Substitutions in a minibinder against a pyridoxamine 5'-phosphate oxidase family protein

The binder covers a surface of strands, helices and loops, with both nonpolar and polar side chains, on a pyridoxamine 5'-phosphate oxidase family protein from Thermodesulfobacteriota. All structures and binding effects here are predicted by a model, and none is an experimental finding.

Target: MLETIRELLRTHDMCVLATTAGDQPHCSLMAYVCDHAARHVYMVTFRDSVKFRNLSQNPAVSLLVDTRETHGKTRRGETRALTASGVYEPLSKPVERAEVTSRLLAAHPHLEVFLQSDAAEIIAVRLTSFLLMDGLTDATFHELP

Starting binder, 63 residues: SEEELEEIREQFLQASEEAVKAGSKDAFEELIAKLEEKAEETESPEIAKLYRFQKNILISLIS

Modelled complex:
Amino acid sequence: MLETIRELLRTHDMCVLATTAGDQPHCSLMAYVCDHAARHVYMVTFRDSVKFRNLSQNPAVSLLVDTRETHGKTRRGETRALTASGVYEPLSKPVERAEVTSRLLAAHPHLEVFLQSDAAEIIAVRLTSFLLMDGLTDATFHELP
Amino acid sequence: SEEELEEIREQFLQASEEAVKAGSKDAFEELIAKLEEKAEETESPEIAKLYRFQKNILISLIS
């Protein structure tokens, strides 16, 4: 089951990112890429954005990845939704930033000029738990060490 | 066609570079509006999807 969750993350490229500061939640549709182990998720945003200001105050995040586009209205009973909890952890090492930038660019060529901008920040999230809703009735929870 | 889609992707990178150099949210908002206008003007569903995808990338980055 955990490998099913990791495969879902590896085969998709867009998520909904939830951030908060105080009592105000904020959701954003984000292009993402994960590492080989599907232990981290990476995204990019501008430093001067609501989501990044939220992360500076509260590193807790939630991510939603789902198969609704693949399955559509006619296959709704097969639709899967993954809620992943995680923690924002800034990348401090230049080699890590360069490696993540390369992966984001390979998966999302439209991001090229933004990844080169001095105003951009990489959002690195360490995943801590998963809730997989498989179809209408099946739910599976995993907590990561 | 794939050739048209690739040209649209290259135009997006060029326009995005210009908006980044301008350094203002107004420049990004103008580009967002233009991308939606182009998506509405084309008769090709594939081309419209690409323009709206590009628009959504920019919206995500500035929000």

Each design is built on and compared with the reference, the best design so far. Substitutions are always in the binder and carry forward only when their design becomes the reference.

What does L13K do in helix 1?

Result: The ranking is about the same. Leucine packs against target H110, whereas lysine forms a salt bridge with target E112. Binder R9 and F12 also lose contact with H110, which may offset the new pairing.

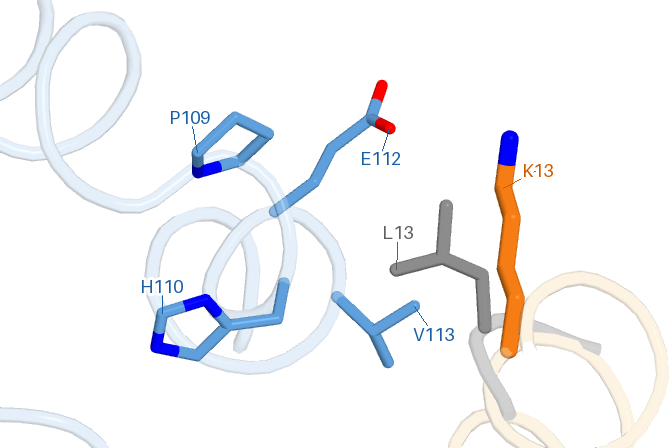
L13K is shown with the old side chain gray, the new one orange, and target residues, including H110 and E112, blue. In every panel, a dashed line is a polar contact in that particular model; only those that persist from model to model count as bonds in the text.

How does L61K fare in helix 3?

Result: It is predicted to weaken binding. Leucine sits among target V44, T45, F46 and F114, and with lysine the model cannot place the binder reliably. Burying a charge in this largely nonpolar pocket is probably costly.

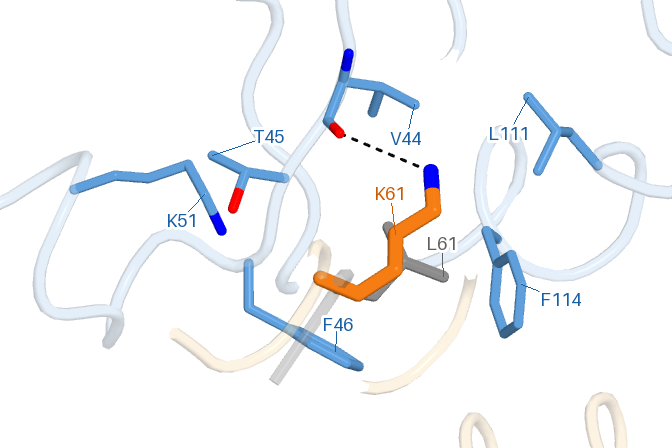
L61K appears among target V44, T45, F46 and F114.

What happens with S60H, next door?

Result: The design ranks lower. Serine hydrogen-bonds to the backbone of target L29, and its own backbone bonds to target K51. Histidine leaves the pose uncertain, perhaps because its ring needs more room.

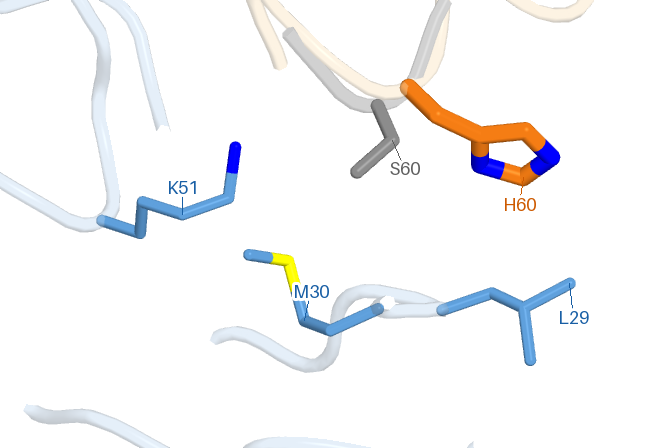
S60H is drawn with target L29, M30 and K51.

What about I62F, at the end of helix 3?

Result: The ranking hardly moves. Isoleucine rests on target F46, but the variant's pose is too uncertain to say whether phenylalanine does likewise.

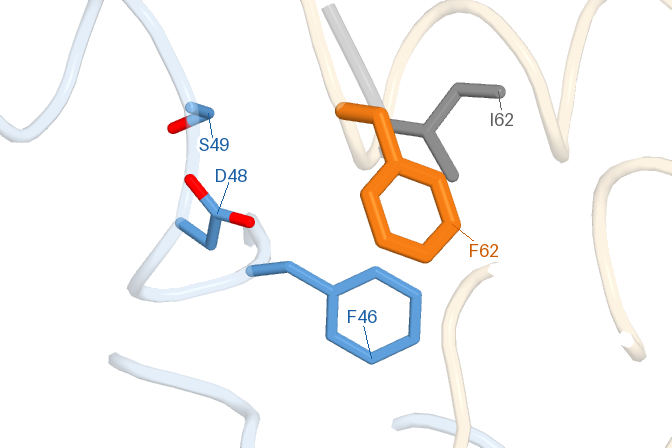
I62F appears beside target F46, D48 and S49.

How does S16W in helix 1 compare?

Result: It is less likely to bind, by the model. Serine lies against target F114, and tryptophan yields no dependable pose, suggesting that the gap is too narrow for it.

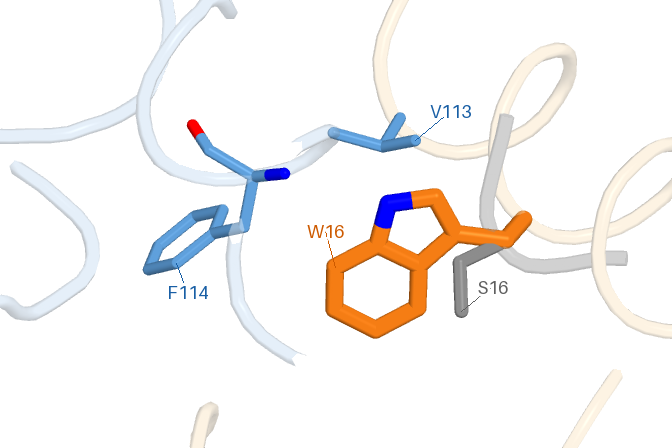
S16W is shown with target V113 and F114.

What follows from F12N, a turn earlier?

Result: It is predicted to destabilize the complex. Phenylalanine contacts target H110 and F114. Small, polar asparagine probably cannot replace that ring packing, and the binder's placement becomes uncertain.

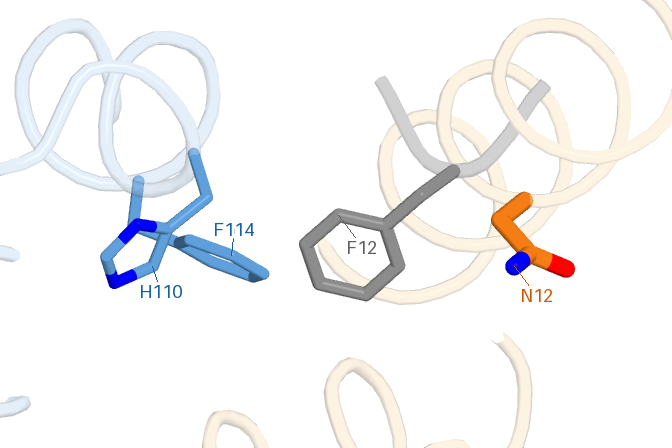
F12N is drawn beside target H110 and F114.

What does L13R+F28Y+L58V+S63N do?

Result: The modelled interface improves, and this design becomes the reference. R13 trades packing on target H110 for a salt bridge with target E112, while Y28, in helix 2, keeps the contact with target F46. In helix 3, V58 only grazes target F114, where leucine packs, and binder I57 now reaches that ring. Terminal N63 keeps the backbone hydrogen bond with target V50 and adds others to target H26 and K51. No single substitution can be credited.

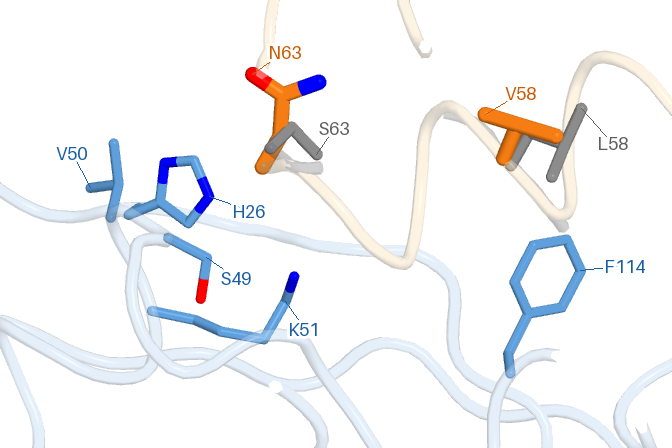
S63N and L58V appear with target H26, V50, K51 and F114.

How does L61W fare on this reference?

Result: It ranks far lower. Leucine occupies the pocket while its backbone hydrogen-bonds to target T45 and F46. Tryptophan gives no reliable pose and is probably too bulky.

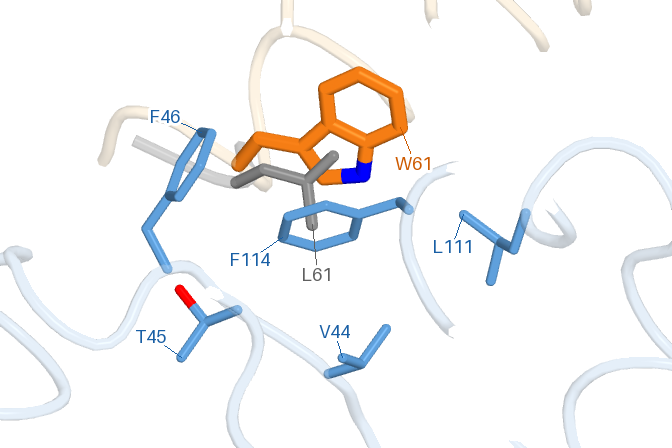
L61W is shown among target V44, T45, F46 and F114.

How does L61M fare?

Result: It is predicted to strengthen binding greatly and is carried forward. Methionine keeps leucine's packing partners and backbone bonds. Binder F53 gains contact with target M14, binder Q54 hydrogen-bonds to target H110, and binder I57 shifts from target H110 to L111. The flexible, unbranched side chain may let helix 3 settle more snugly.

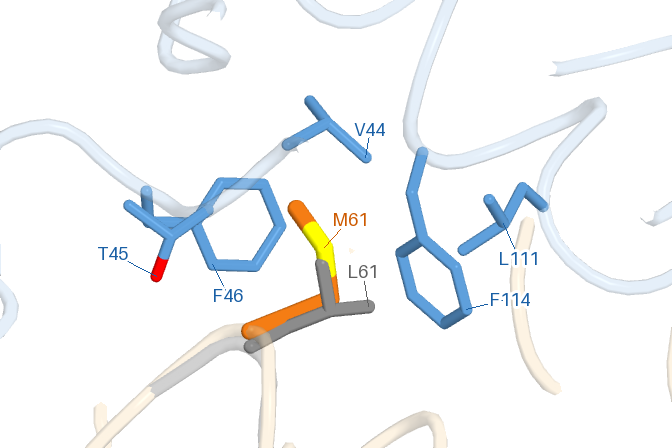
L61M is shown among target V44, T45, F46 and F114.

What happens with M61Y?

Result: The modelled interface deteriorates sharply. Tyrosine keeps the backbone bonds and reaches target A120, but loses target V44. Binder F12 and Q54 lose their respective packing and hydrogen bond with target H110, and binder F53 leaves target M14. The rigid ring may disturb how the binder sits.

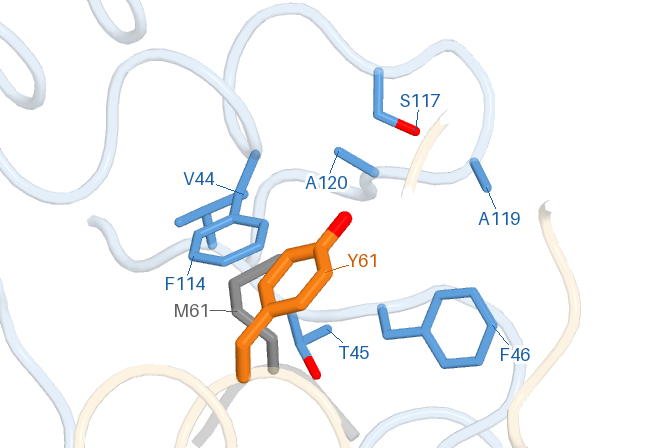
M61Y appears with target V44, F46, F114 and A120.

What does R9Y+F12N+M61Y+I62L do across helices 1 and 3?

Result: The design is far less likely to bind, by the model, and its pose is unresolved. In the reference, R9 brushes target H110, F12 packs against target H110 and F114, M61 fills the pocket, and I62 meets target F46. F12N and M61Y each rank lower alone, so both plausibly contribute.

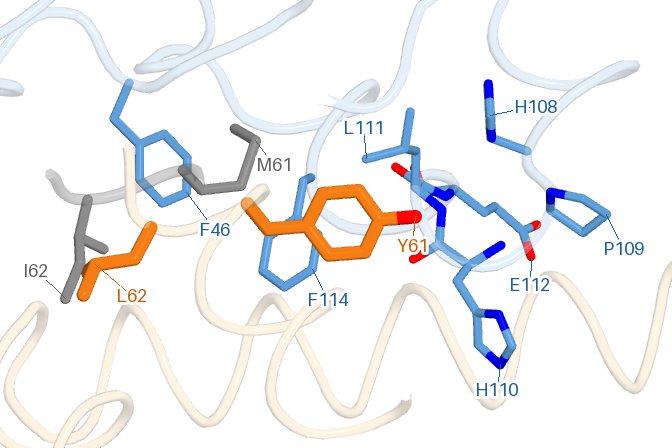
M61Y and I62L are laid onto the reference pose near target F46, H110 and F114.

How does S16Q+E17D+V20A+S60F compare?

Result: It ranks far lower, with no trustworthy pose. Binder S16, E17 and V20 together cover target V113 and F114, while binder S60 sits against target M30. Crowding at 16 and 60 would fit the earlier designs, though shortening 17 and 20 may also cost packing.

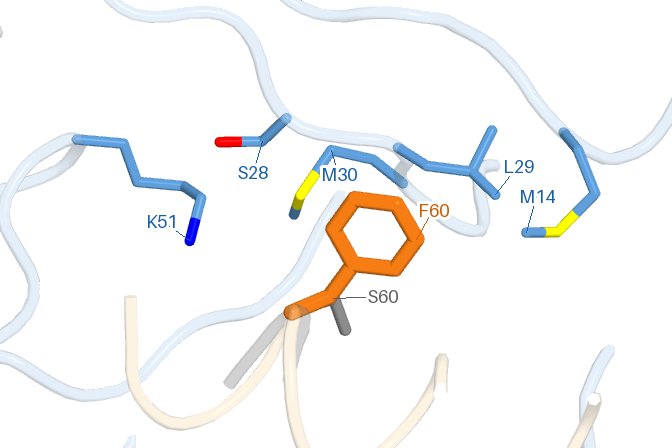
S60F is laid onto the reference pose near target L29, M30 and K51.

What comes of E17M+F53E+M61L+N63D?

Result: Predicted binding is essentially unchanged. M17 still meets target V113, and L61 retains the pocket contacts and adds target L111. E53 loses target M14 and only skims target H110, while D63 keeps a backbone bond to target K51 but none to V50. Since leucine alone ranks far below methionine at 61, something probably compensates, perhaps the new packing of binder Y28 on target F114 and binder I57 on target H108 and H110.

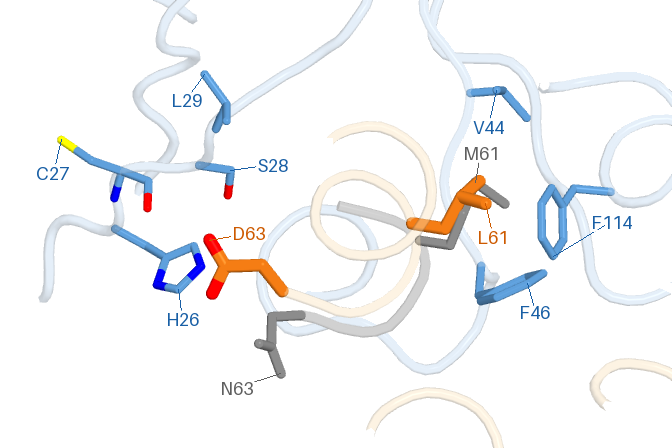
M61L and N63D appear with target H26, S28, V44, F46 and F114.

What does Y28N do in helix 2?

Result: It is predicted to destabilize the complex severely. Tyrosine lies against target F46, and with asparagine the binder has no settled placement. A large ring seems important for covering that residue.

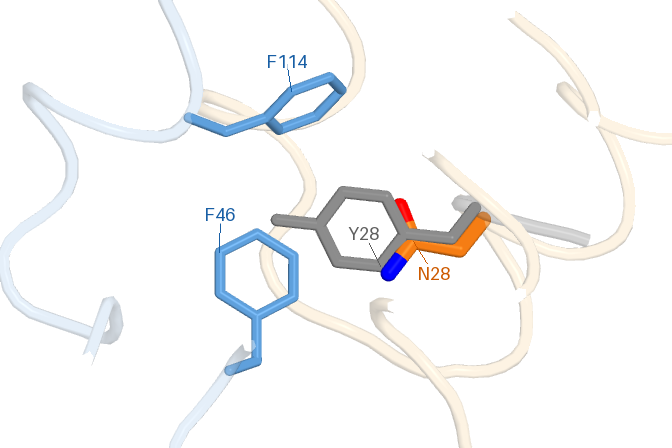
Y28N is laid onto the reference pose beside target F46 and F114.

What about S16Y?

Result: The design ranks far lower. Serine fits against target V113 and F114, whereas tyrosine leaves the pose in doubt. As with tryptophan, crowding is the likely cause.

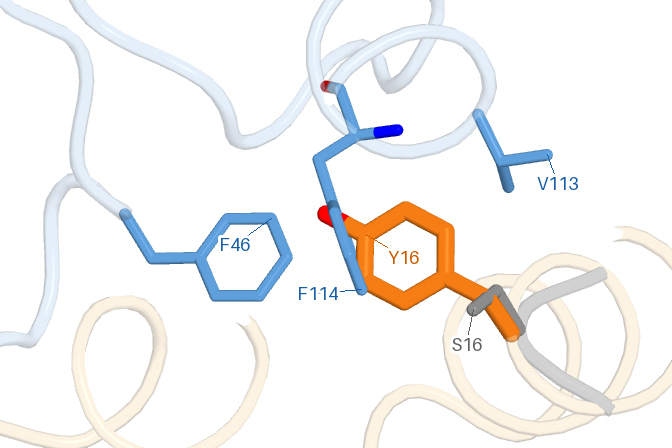
S16Y is laid onto the reference pose near target V113 and F114.

How does F53K fare in helix 3?

Result: It is more likely to bind, by the model, and becomes the reference. Phenylalanine packs against target M14 and H110, while lysine only grazes H110. Binder I57 gains packing on target H108 and H110, and binder N63 loses its bonds to the backbone of target V50 and K51. Removing the ring may free I57 to settle, though these mixed changes do not clearly explain the gain.

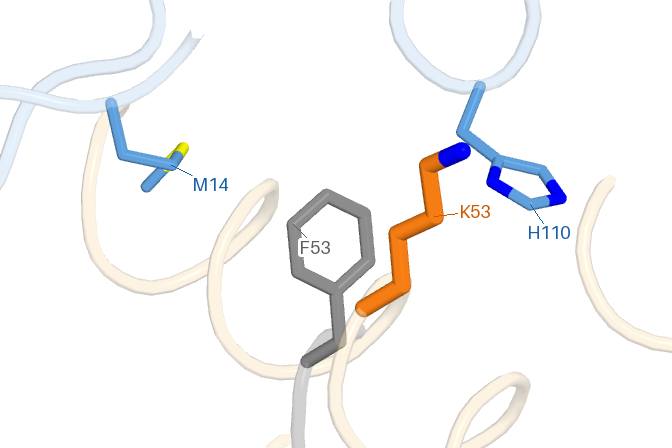
F53K is drawn with target M14 and H110.

What happens with R13K?

Result: The ranking holds level, so R13 stays. Arginine now makes only slight contact with target E112 and V113. Lysine forms a salt bridge with E112, again without predicted benefit, perhaps because water competes for these charges.

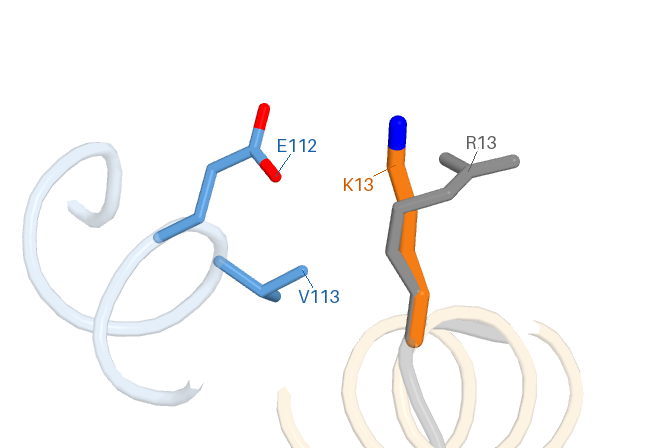
R13K appears beside target E112 and V113.

What does K53T do?

Result: Predicted binding is about the same, and K53 stays. Both side chains merely brush target H110, suggesting that lysine's charge is not essential here.

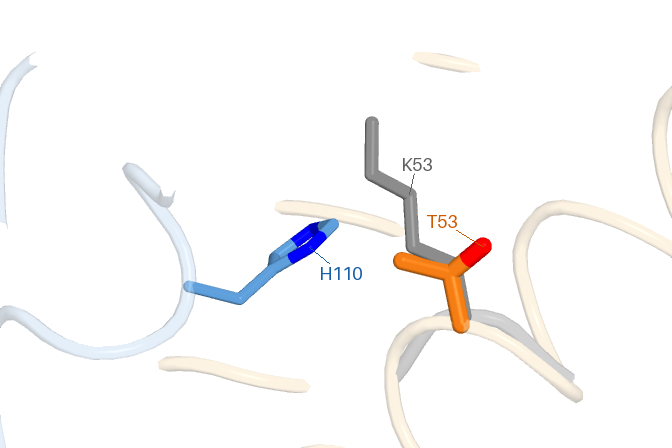
K53T is shown beside target H110.

The best design overall carries L13R+F28Y+F53K+L58V+L61M+S63N. It ranks far higher than the start, and its interface is predicted with confidence.

Final binder: SEEELEEIREQFRQASEEAVKAGSKDAYEELIAKLEEKAEETESPEIAKLYRKQKNIVISMIN

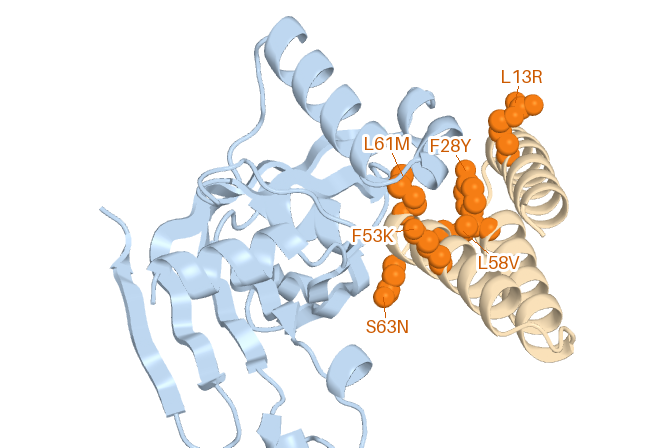
The final complex shows the target in pale blue, the binder in pale orange, and side chains that differ from the start as orange spheres.

The predictions favor a binder that packs closely around target F46, H110 and F114. At binder position 61 they favor methionine, nestled among target V44, T45, F46 and F114 with its backbone hydrogen-bonded to the strand. Leucine keeps pace only alongside other substitutions. Aromatic rings suit binder position 12, against target H110 and F114, and position 28, against target F46. Small serines suit the close approaches at 16 and 60. Binder I57 supplies broad nonpolar packing and binder Q54 a hydrogen bond to target H110, though neither is varied.

At binder position 53, polar lysine or threonine is favored over phenylalanine, while a salt bridge from 13 brings no evident gain alone. The predictions argue against lysine or large rings at 61, bulky side chains at 16 and 60, and asparagine in place of the rings at 12 and 28.